# Designing a nanobody against a rhodanese-related sulfurtransferase

This site on a rhodanese-related sulfurtransferase from Burkholderiaceae mixes leucines and isoleucines with glutamates and exposed backbone. The chemical problem is to cover the greasy side chains without depriving their polar neighbours of hydrogen bonds.

Target sequence: MIDSLTALQRWYESRCDGVWEHAHGIEVVTLDNPGWKVKLDGATSGKVIDLSIERNESDWISVRATSAEFTGYGGPGNLQELLLLAVEWIDWRATNDEGQSDR

Starting nanobody: EVQLVESGGGLVKPGGSLRLSCAASGFTDGIAPMFWFRQAPGKEREFVSAITSGGVTAYADSVKGRFTISRDNAKNSLYLQMNSLRAEDTAVYYCVTYAYRSGTLHQYWGQGTLVTVSS

Computed backbone of the complex, before any changes:
């Protein structure tokens, strides 16, 4: 069993090929609202997400994802939840890769 | 339909241990991240721990090293092993999952199970 930080690192390493990482990757940044932004791009088979949850003014999650891009926002204490949702989104790709020949 | 049934709450002394369980059913696509949240009286709900369908975990700082999340995908069950319990862990604990419906994620909550840490 691994944590979300290790999972994101492994995904990034698996995508790096000398070309992909020049235009794609992972962003984790703070917002002045305050809060967090988590962005992953460069996937090929992620599921669509349109999620908006507000539990209170400092505890909220907003995620939009396409098959290729995940963008999540949340309150100051929501980083772990955002990272977990991002990891689930890339795990969807791992499930869909069972037919690929990359060895 | 997604259904979440929690169990394992109760009264325990400080320093004790307790194991929560959540049985989940109704997953249409077979992939759902699962969460534990808690809410103490007079406080906002807070994140405790989460686990992806692939076994990747996250913990709130306040419980890391004391609580362990796990899941059994064959049984669609979620567990929380709580060790070294403290009075501040007293709360209603909720099982929460995300499940796909109509092409996007929706969030589902159980009814909650009460954990009381008291001498």
């Amino acid at each position: 069993m691994i944590d979300s930080l290790t999972a994101l690192q492994r995904w990034y390493e698996s995508r790096c090929d000398g070309v992909w990482e020049h235009a794609h990757g992972i962003e984790v940044v703070t917002l002045d609202n305050p809060g967090w932004k988590v962005k992953l791009d460069g996937a090929t088979s992620g599921k669509v997400i349109d999620l908006s949850i507000e539990r209170n003014e400092s505890d909220w999650i907003s995620v939009r994802a396409t098959s290729a891009e995940f963008t999540g926002y949340g309150g100051p204490g929501n980083l772990q939840e955002l990272l977990l949702l991002a990891v689930e989104w890339i795990d969807w790709r791992a499930t869909n890769d069972e037919g690929q020949s990359d060895r | 339909e997604v259904q979440l049934v929690e169990s394992g709450g109760g009264l325990v002394k400080p320093g004790g241990s307790l194991r929560l369980s959540c049985a989940a059913s109704g997953f249409t696509d077979g992939i759902a991240p699962m969460f534990w949240f808690r809410q103490a009286p007079g406080k906002e709900r807070e994140f405790v721990s989460a686990i992806t369908s692939g076994g990747v975990t996250a913990y709130a700082d306040s419980v890391k090293g004391r609580f362990t999340i796990s899941r059994d995908n064959a049984k669609n069950s979620l567990y929380l092993q709580m060790n070294s319990l403290r009075a501040e862990d007293t709360a209603v604990y909720y099982c929460v999952t995300y499940a796909y419906r109509s092409g996007t994620l929706h969030q589902y909550w159980g009814q909650g199970t009460l954990v009381t840490v008291s001498s």

Numbering runs sequentially along each chain, without an antibody scheme. All replacements are in the binder, whose binding loops are CDR1, CDR2 and CDR3. Every structure and binding outcome here comes from computation rather than experiment.

1. Q: Is my colleague right that P to Y at position 33, with I to W at position 51, weakens binding? A: Yes, predicted binding is far worse than at the start. Originally, P33 in CDR1 rests against target E88, and I51 in CDR2 grazes target L84. The mutant has no reliable pose, and neither replacement can be blamed separately.

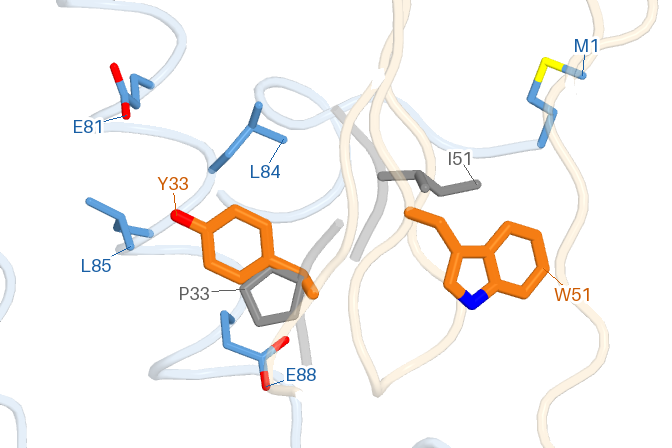
P to Y at position 33 and I to W at position 51, with old side chains gray, new ones orange, and target M1, E81, L84, L85 and E88 blue. Each close-up shows one of several predicted models, with close polar atoms joined by dashes; a bond that most other predictions lack is treated as absent in the text.

2. Q: Does P to Y at position 33 alone improve binding? A: No, it is predicted to be roughly neutral. Tyrosine reaches target L84 and L85 as well as E88, but binder A50 and T52 give up some packing. The previous loss therefore probably comes from W51 or the combination.

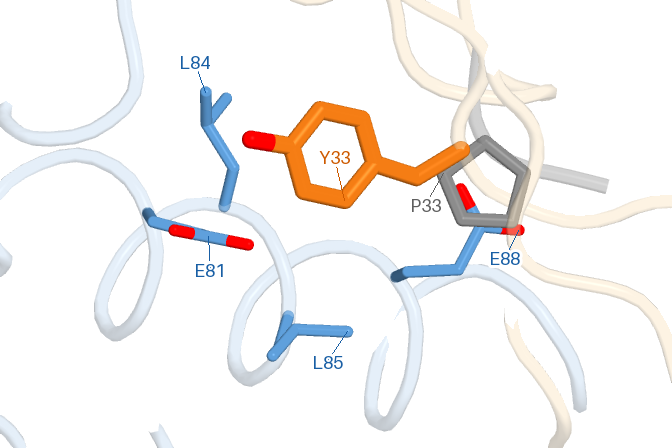
P to Y at position 33, with target L84, L85 and E88.

3. Q: Does Y to A at position 98 cost us anything? A: Yes, predicted binding falls. This CDR3 tyrosine lies against target L51, I53 and L85 and hydrogen-bonds to E81. Removing its ring and hydroxyl plausibly removes an anchor, though the mutant cannot be placed reliably.

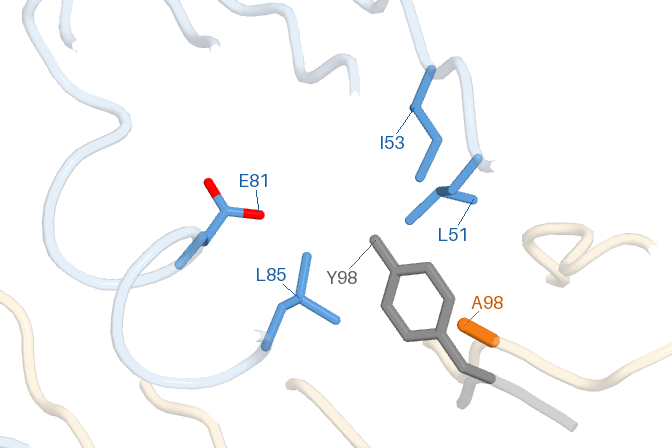
Y to A at position 98, with target L51, I53, E81 and L85.

4. Q: Following Y to F at position 100, how does the binder compare with the best design so far? A: Predicted binding is comparable. Either ring meets target K47 and W92, so the hydroxyl seems dispensable, although binder T104 loses its hydrogen bond to the target's D50 backbone.

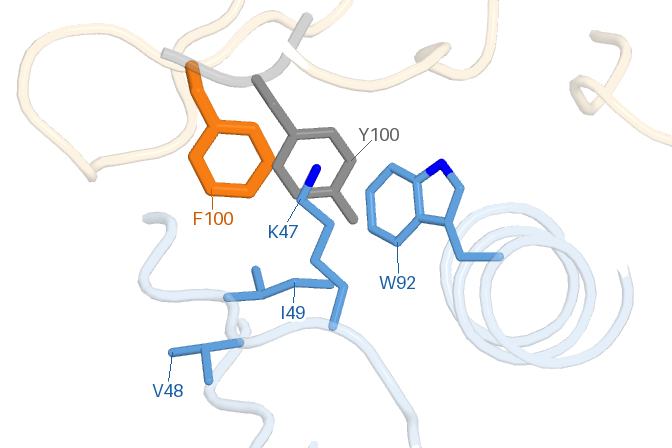
Y to F at position 100, with target K47 and W92.

5. Q: Is binding better after A to S at position 58, or not? A: Better, the prediction says. Alanine only brushes target Q80 and L84, whereas serine settles against L84, perhaps filling a small gap beside CDR2. This replacement is carried forward.

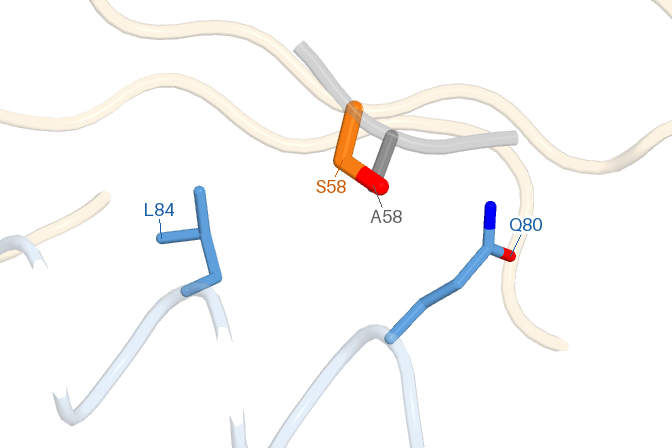
A to S at position 58, with target Q80 and L84.

6. Q: Is the interaction likely to be reinforced by D to P at position 29? A: No, it is expected to stay much as it is. Aspartate only skims target K47, and proline finds no lasting partner. Binder V56 loses contact with target S4 at little apparent cost.

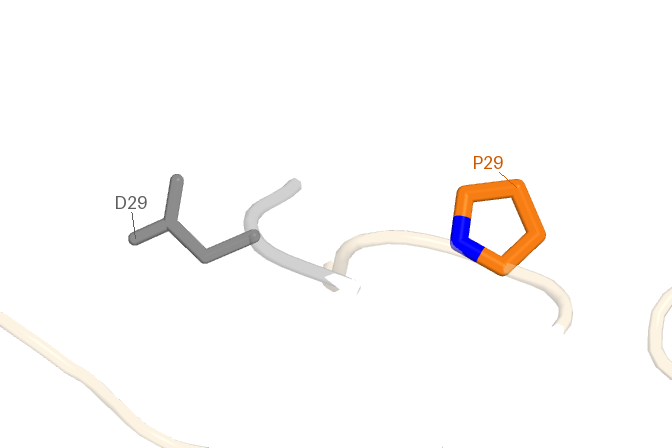
D to P at position 29, with the old binder overlaid on the new pose and no target residue close enough to draw.

7. Q: Is it true, as my colleague thinks, that T to E at position 28, with Q to W at position 107, weakens binding? A: Yes, the predicted loss is large. Beforehand, T28 has no stable contact and Q107 leans on target I53. Tryptophan may crowd that spot, but paired replacements and an unreliable pose leave the cause open.

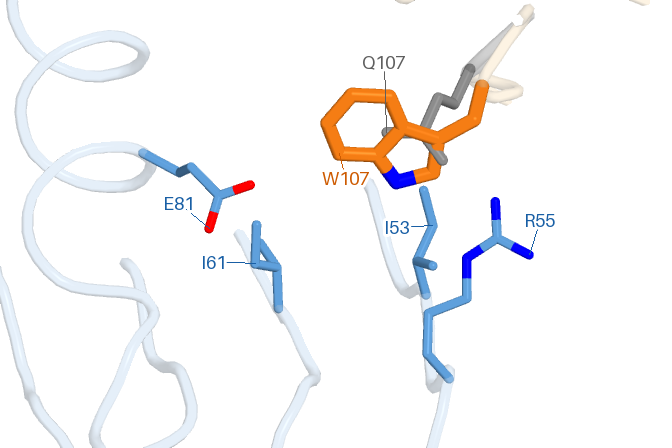
Q to W at position 107, with target I53, R55, I61 and E81.

8. Q: Does T to F at position 57, with L to F at position 105, improve binding? A: Yes, predicted binding improves. F57 keeps the backbone hydrogen bonds to target I2 and S4, while its packing extends from M1 to I2 and D3. F105 meets target I49, as leucine does. Broader coverage of the target's N-terminus may explain the gain, but this mutant cannot separate the replacements. Both are carried forward.

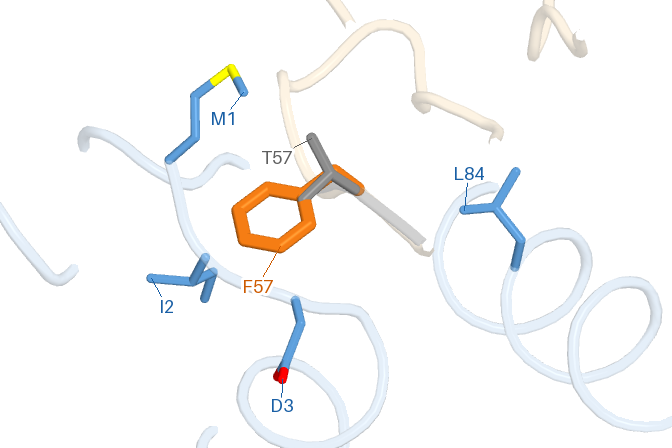
T to F at position 57, with target M1, I2 and D3.

9. Q: Does F to T at position 57, with T to I at position 104, cost us anything? A: Yes, predicted binding drops sharply. Position 57 loses its packing and its bond to target S4, retaining only the backbone link to I2. Position 104 loses a faint contact with target D50. Either replacement could contribute.

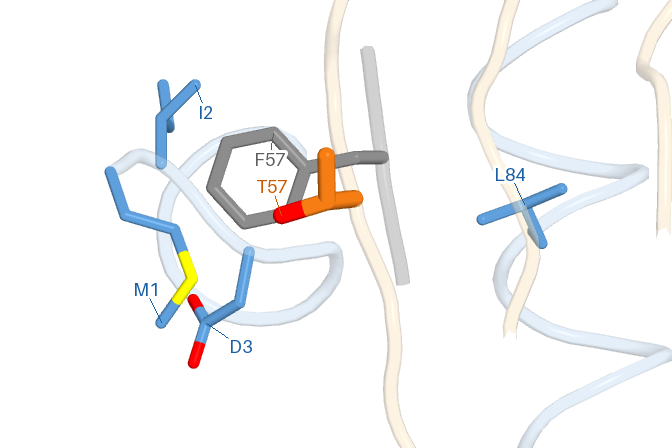
F to T at position 57, with target M1, I2 and D3.

10. Q: Following Y to W at position 100, how does the binder compare with the best design so far? A: It is predicted to bind comparably. Tyrosine at this stage only grazes target V48. The larger tryptophan lies against target K47 without evident benefit.

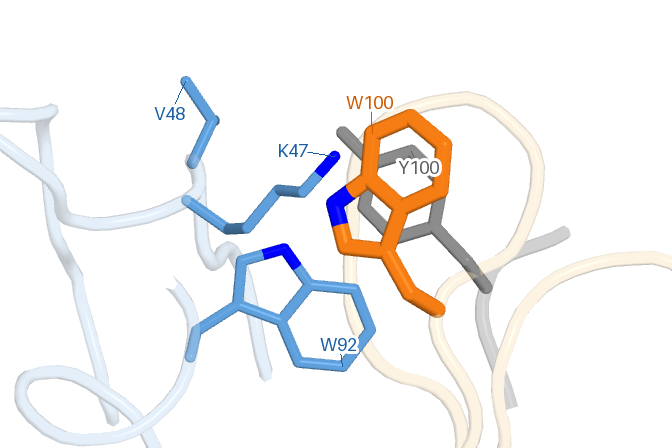
Y to W at position 100, with the old binder overlaid on the new pose beside target K47, V48 and W92.

11. Q: Is binding better after P to N at position 33, or not? A: No, it is predicted to be worse. Asparagine keeps contact with target E88 and adds hydrogen bonds to it and the L84 backbone. Binder F47 gains contact with target L84 as binder T52 loses it. The new bonds may not repay the cost of stripping water from the amide.

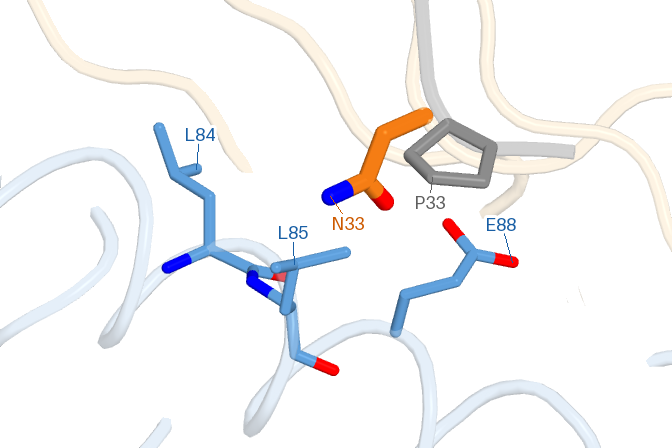
P to N at position 33, with target L84, L85 and E88.

12. Q: Is the interaction likely to be reinforced by H to S at position 106? A: No, modelled binding stays level. Histidine has no persistent partner, and serine just reaches target L51. Binder F105 gains packing against target L51, and binder Q107 hydrogen-bonds to target E81, with no clear net gain.

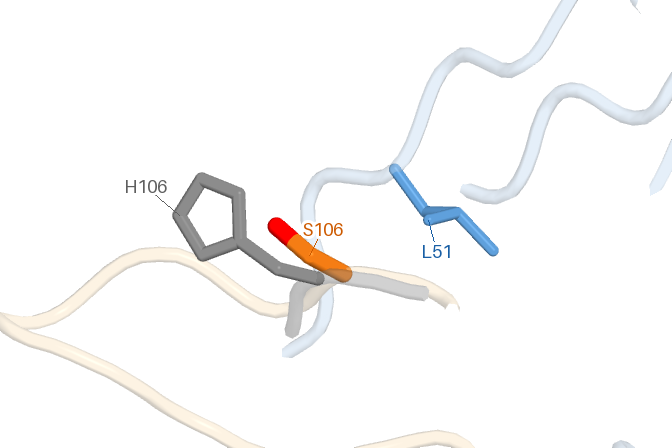
H to S at position 106, with target L51.

13. Q: My colleague expects S to Y at position 53 to weaken binding; do you agree? A: No, predicted binding is comparable. Serine's side-chain hydrogen bond to target E88 disappears, but the backbone bond survives. Binder Y100 and F105 gain contact with target W92, which may compensate.

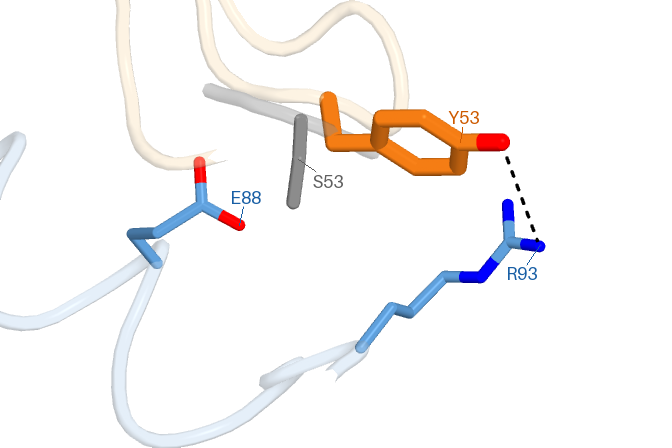
S to Y at position 53, with target E88 and R93.

14. Q: Does G to E at position 55 improve binding? A: No, it makes predicted binding worse. Glycine lightly touches target M1, I2 and A94, while glutamate rests against M1. The contacts do not explain the loss; perhaps the loop needs glycine's flexibility, or added negative charge suits this acidic target poorly.

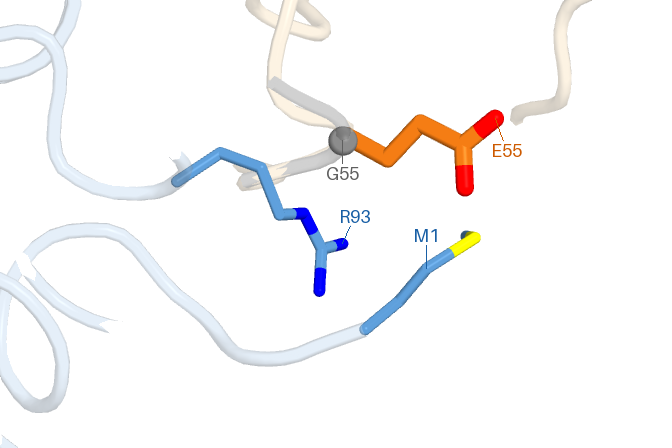
G to E at position 55, with target M1 and R93.

15. Q: Does A to G at position 32 cost us anything? A: No, it gains predicted binding. Both residues make only glancing contact with target E88, but binder Y100 and F105 now lie against target W92. The benefit may be indirect, with glycine letting the loops settle differently. This replacement is carried forward.

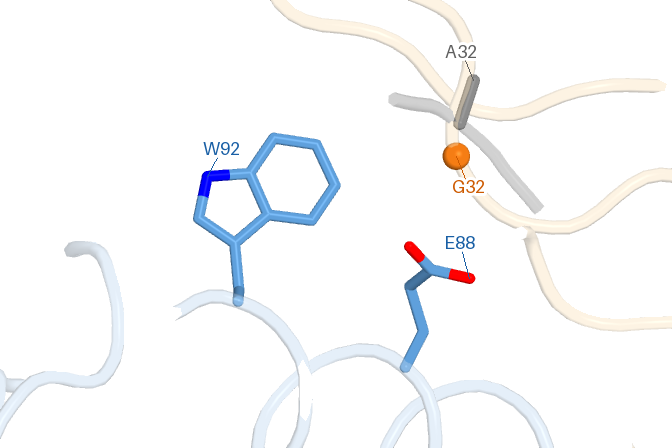
A to G at position 32, with target E88 and W92.

16. Q: Following S to Q at position 58, how does the binder compare with the best design so far? A: It is predicted to bind worse. Serine by now hydrogen-bonds to target Q80. Glutamine bonds to target S4 instead and lies along Q80 and L84, while binder F105 loses target W92. The longer side chain may disturb the fit.

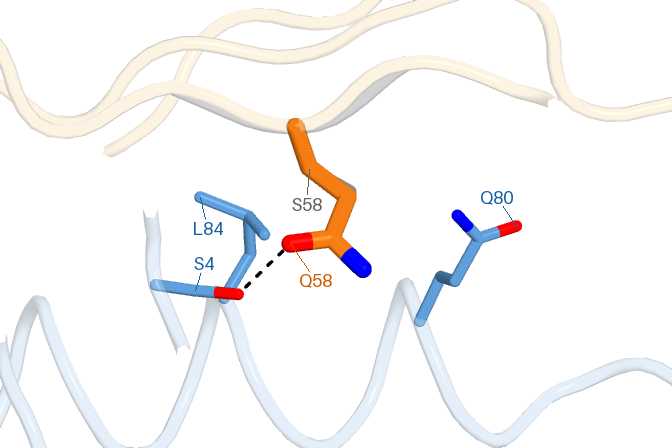
S to Q at position 58, with target S4, Q80 and L84.

17. Q: Is binding better after F to L at position 105, or not? A: Not better; it is about unchanged in the prediction. Phenylalanine spans target I49, L51, L85 and W92, while leucine reaches only I49. Binder T104 regains its hydrogen bond to the target's D50 backbone, possibly offsetting this. The best design so far retains F105.

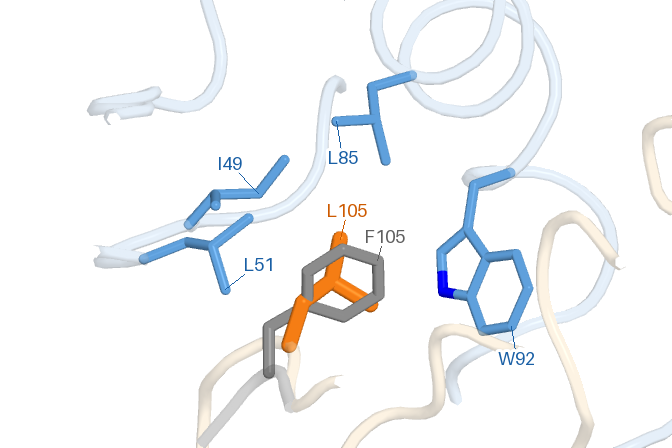
F to L at position 105, with target I49, L51, L85 and W92.

18. Q: Is the interaction likely to be reinforced by P to S at position 33? A: No, it is predicted to weaken. Hydrogen bonds replace packing against target E88. Elsewhere, binder T104 gains a bond to the target's backbone at D50, and binder Y100 loses its bond at target V48. As with asparagine, polar bonding seems a poor substitute for the ring surface of proline or tyrosine.

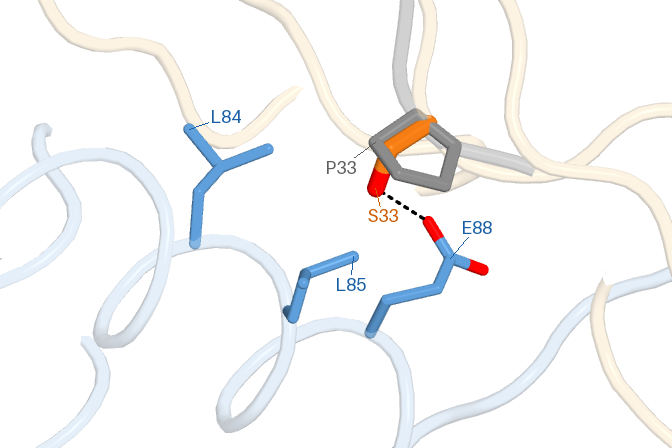
P to S at position 33, with target L84, L85 and E88.

19. Q: Is my colleague right that F to T at position 57, with F to L at position 105, weakens binding? A: Yes, predicted binding is worse. T57 keeps its backbone bonds, but its packing shrinks to target M1, and L105 reaches only target I49. Since the replacement at 105 alone is neutral, losing F57 is the likelier cause.

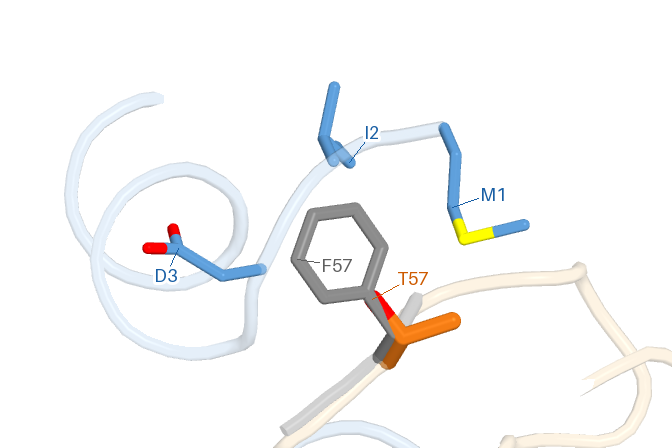
F to T at position 57, with target M1, I2 and D3.

The best design overall is mutant 15, which has a confidently modelled interface and far better predicted binding than the start. It carries A to G at position 32, T to F at position 57, A to S at position 58 and L to F at position 105.

Final sequence: EVQLVESGGGLVKPGGSLRLSCAASGFTDGIGPMFWFRQAPGKEREFVSAITSGGVFSYADSVKGRFTISRDNAKNSLYLQMNSLRAEDTAVYYCVTYAYRSGTFHQYWGQGTLVTVSS

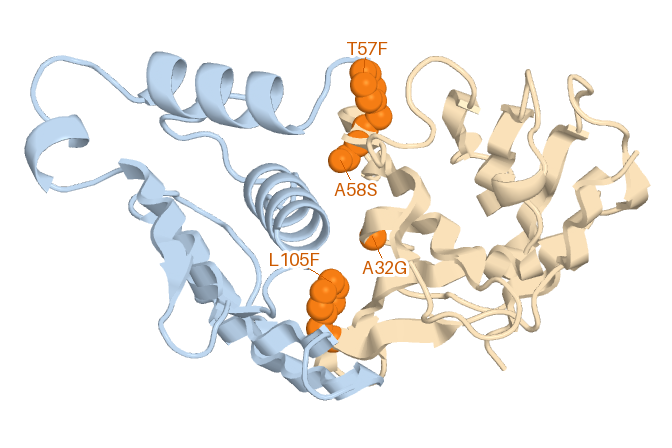
The whole final complex, with the target pale blue, the binder pale orange and side chains that differ from the start as orange spheres.

The predictions favor a CDR2 that pairs its backbone with the target's N-terminus and covers it with V56 and an aromatic F57. Binder F35, A50 and T52 cover the helix around target L84, while a small, polar S58 bonds to target Q80. In CDR3, Y98 supplies a ring for target L51, I53 and L85 and a hydroxyl for E81. Position 100 accepts tyrosine, phenylalanine or tryptophan, and position 105 takes a hydrophobic leucine or phenylalanine. CDR1 does best with glycine at 32 and a ring at 33.

The predictions disfavor small polar residues at 33, glutamate at 55, glutamine at 58 and alanine at 98. Tryptophan at 51 or 107, glutamate at 28 and isoleucine at 104 are suspect, though each appears only in a paired replacement. Extra contacts or hydrogen bonds alone do not ensure stronger predicted binding.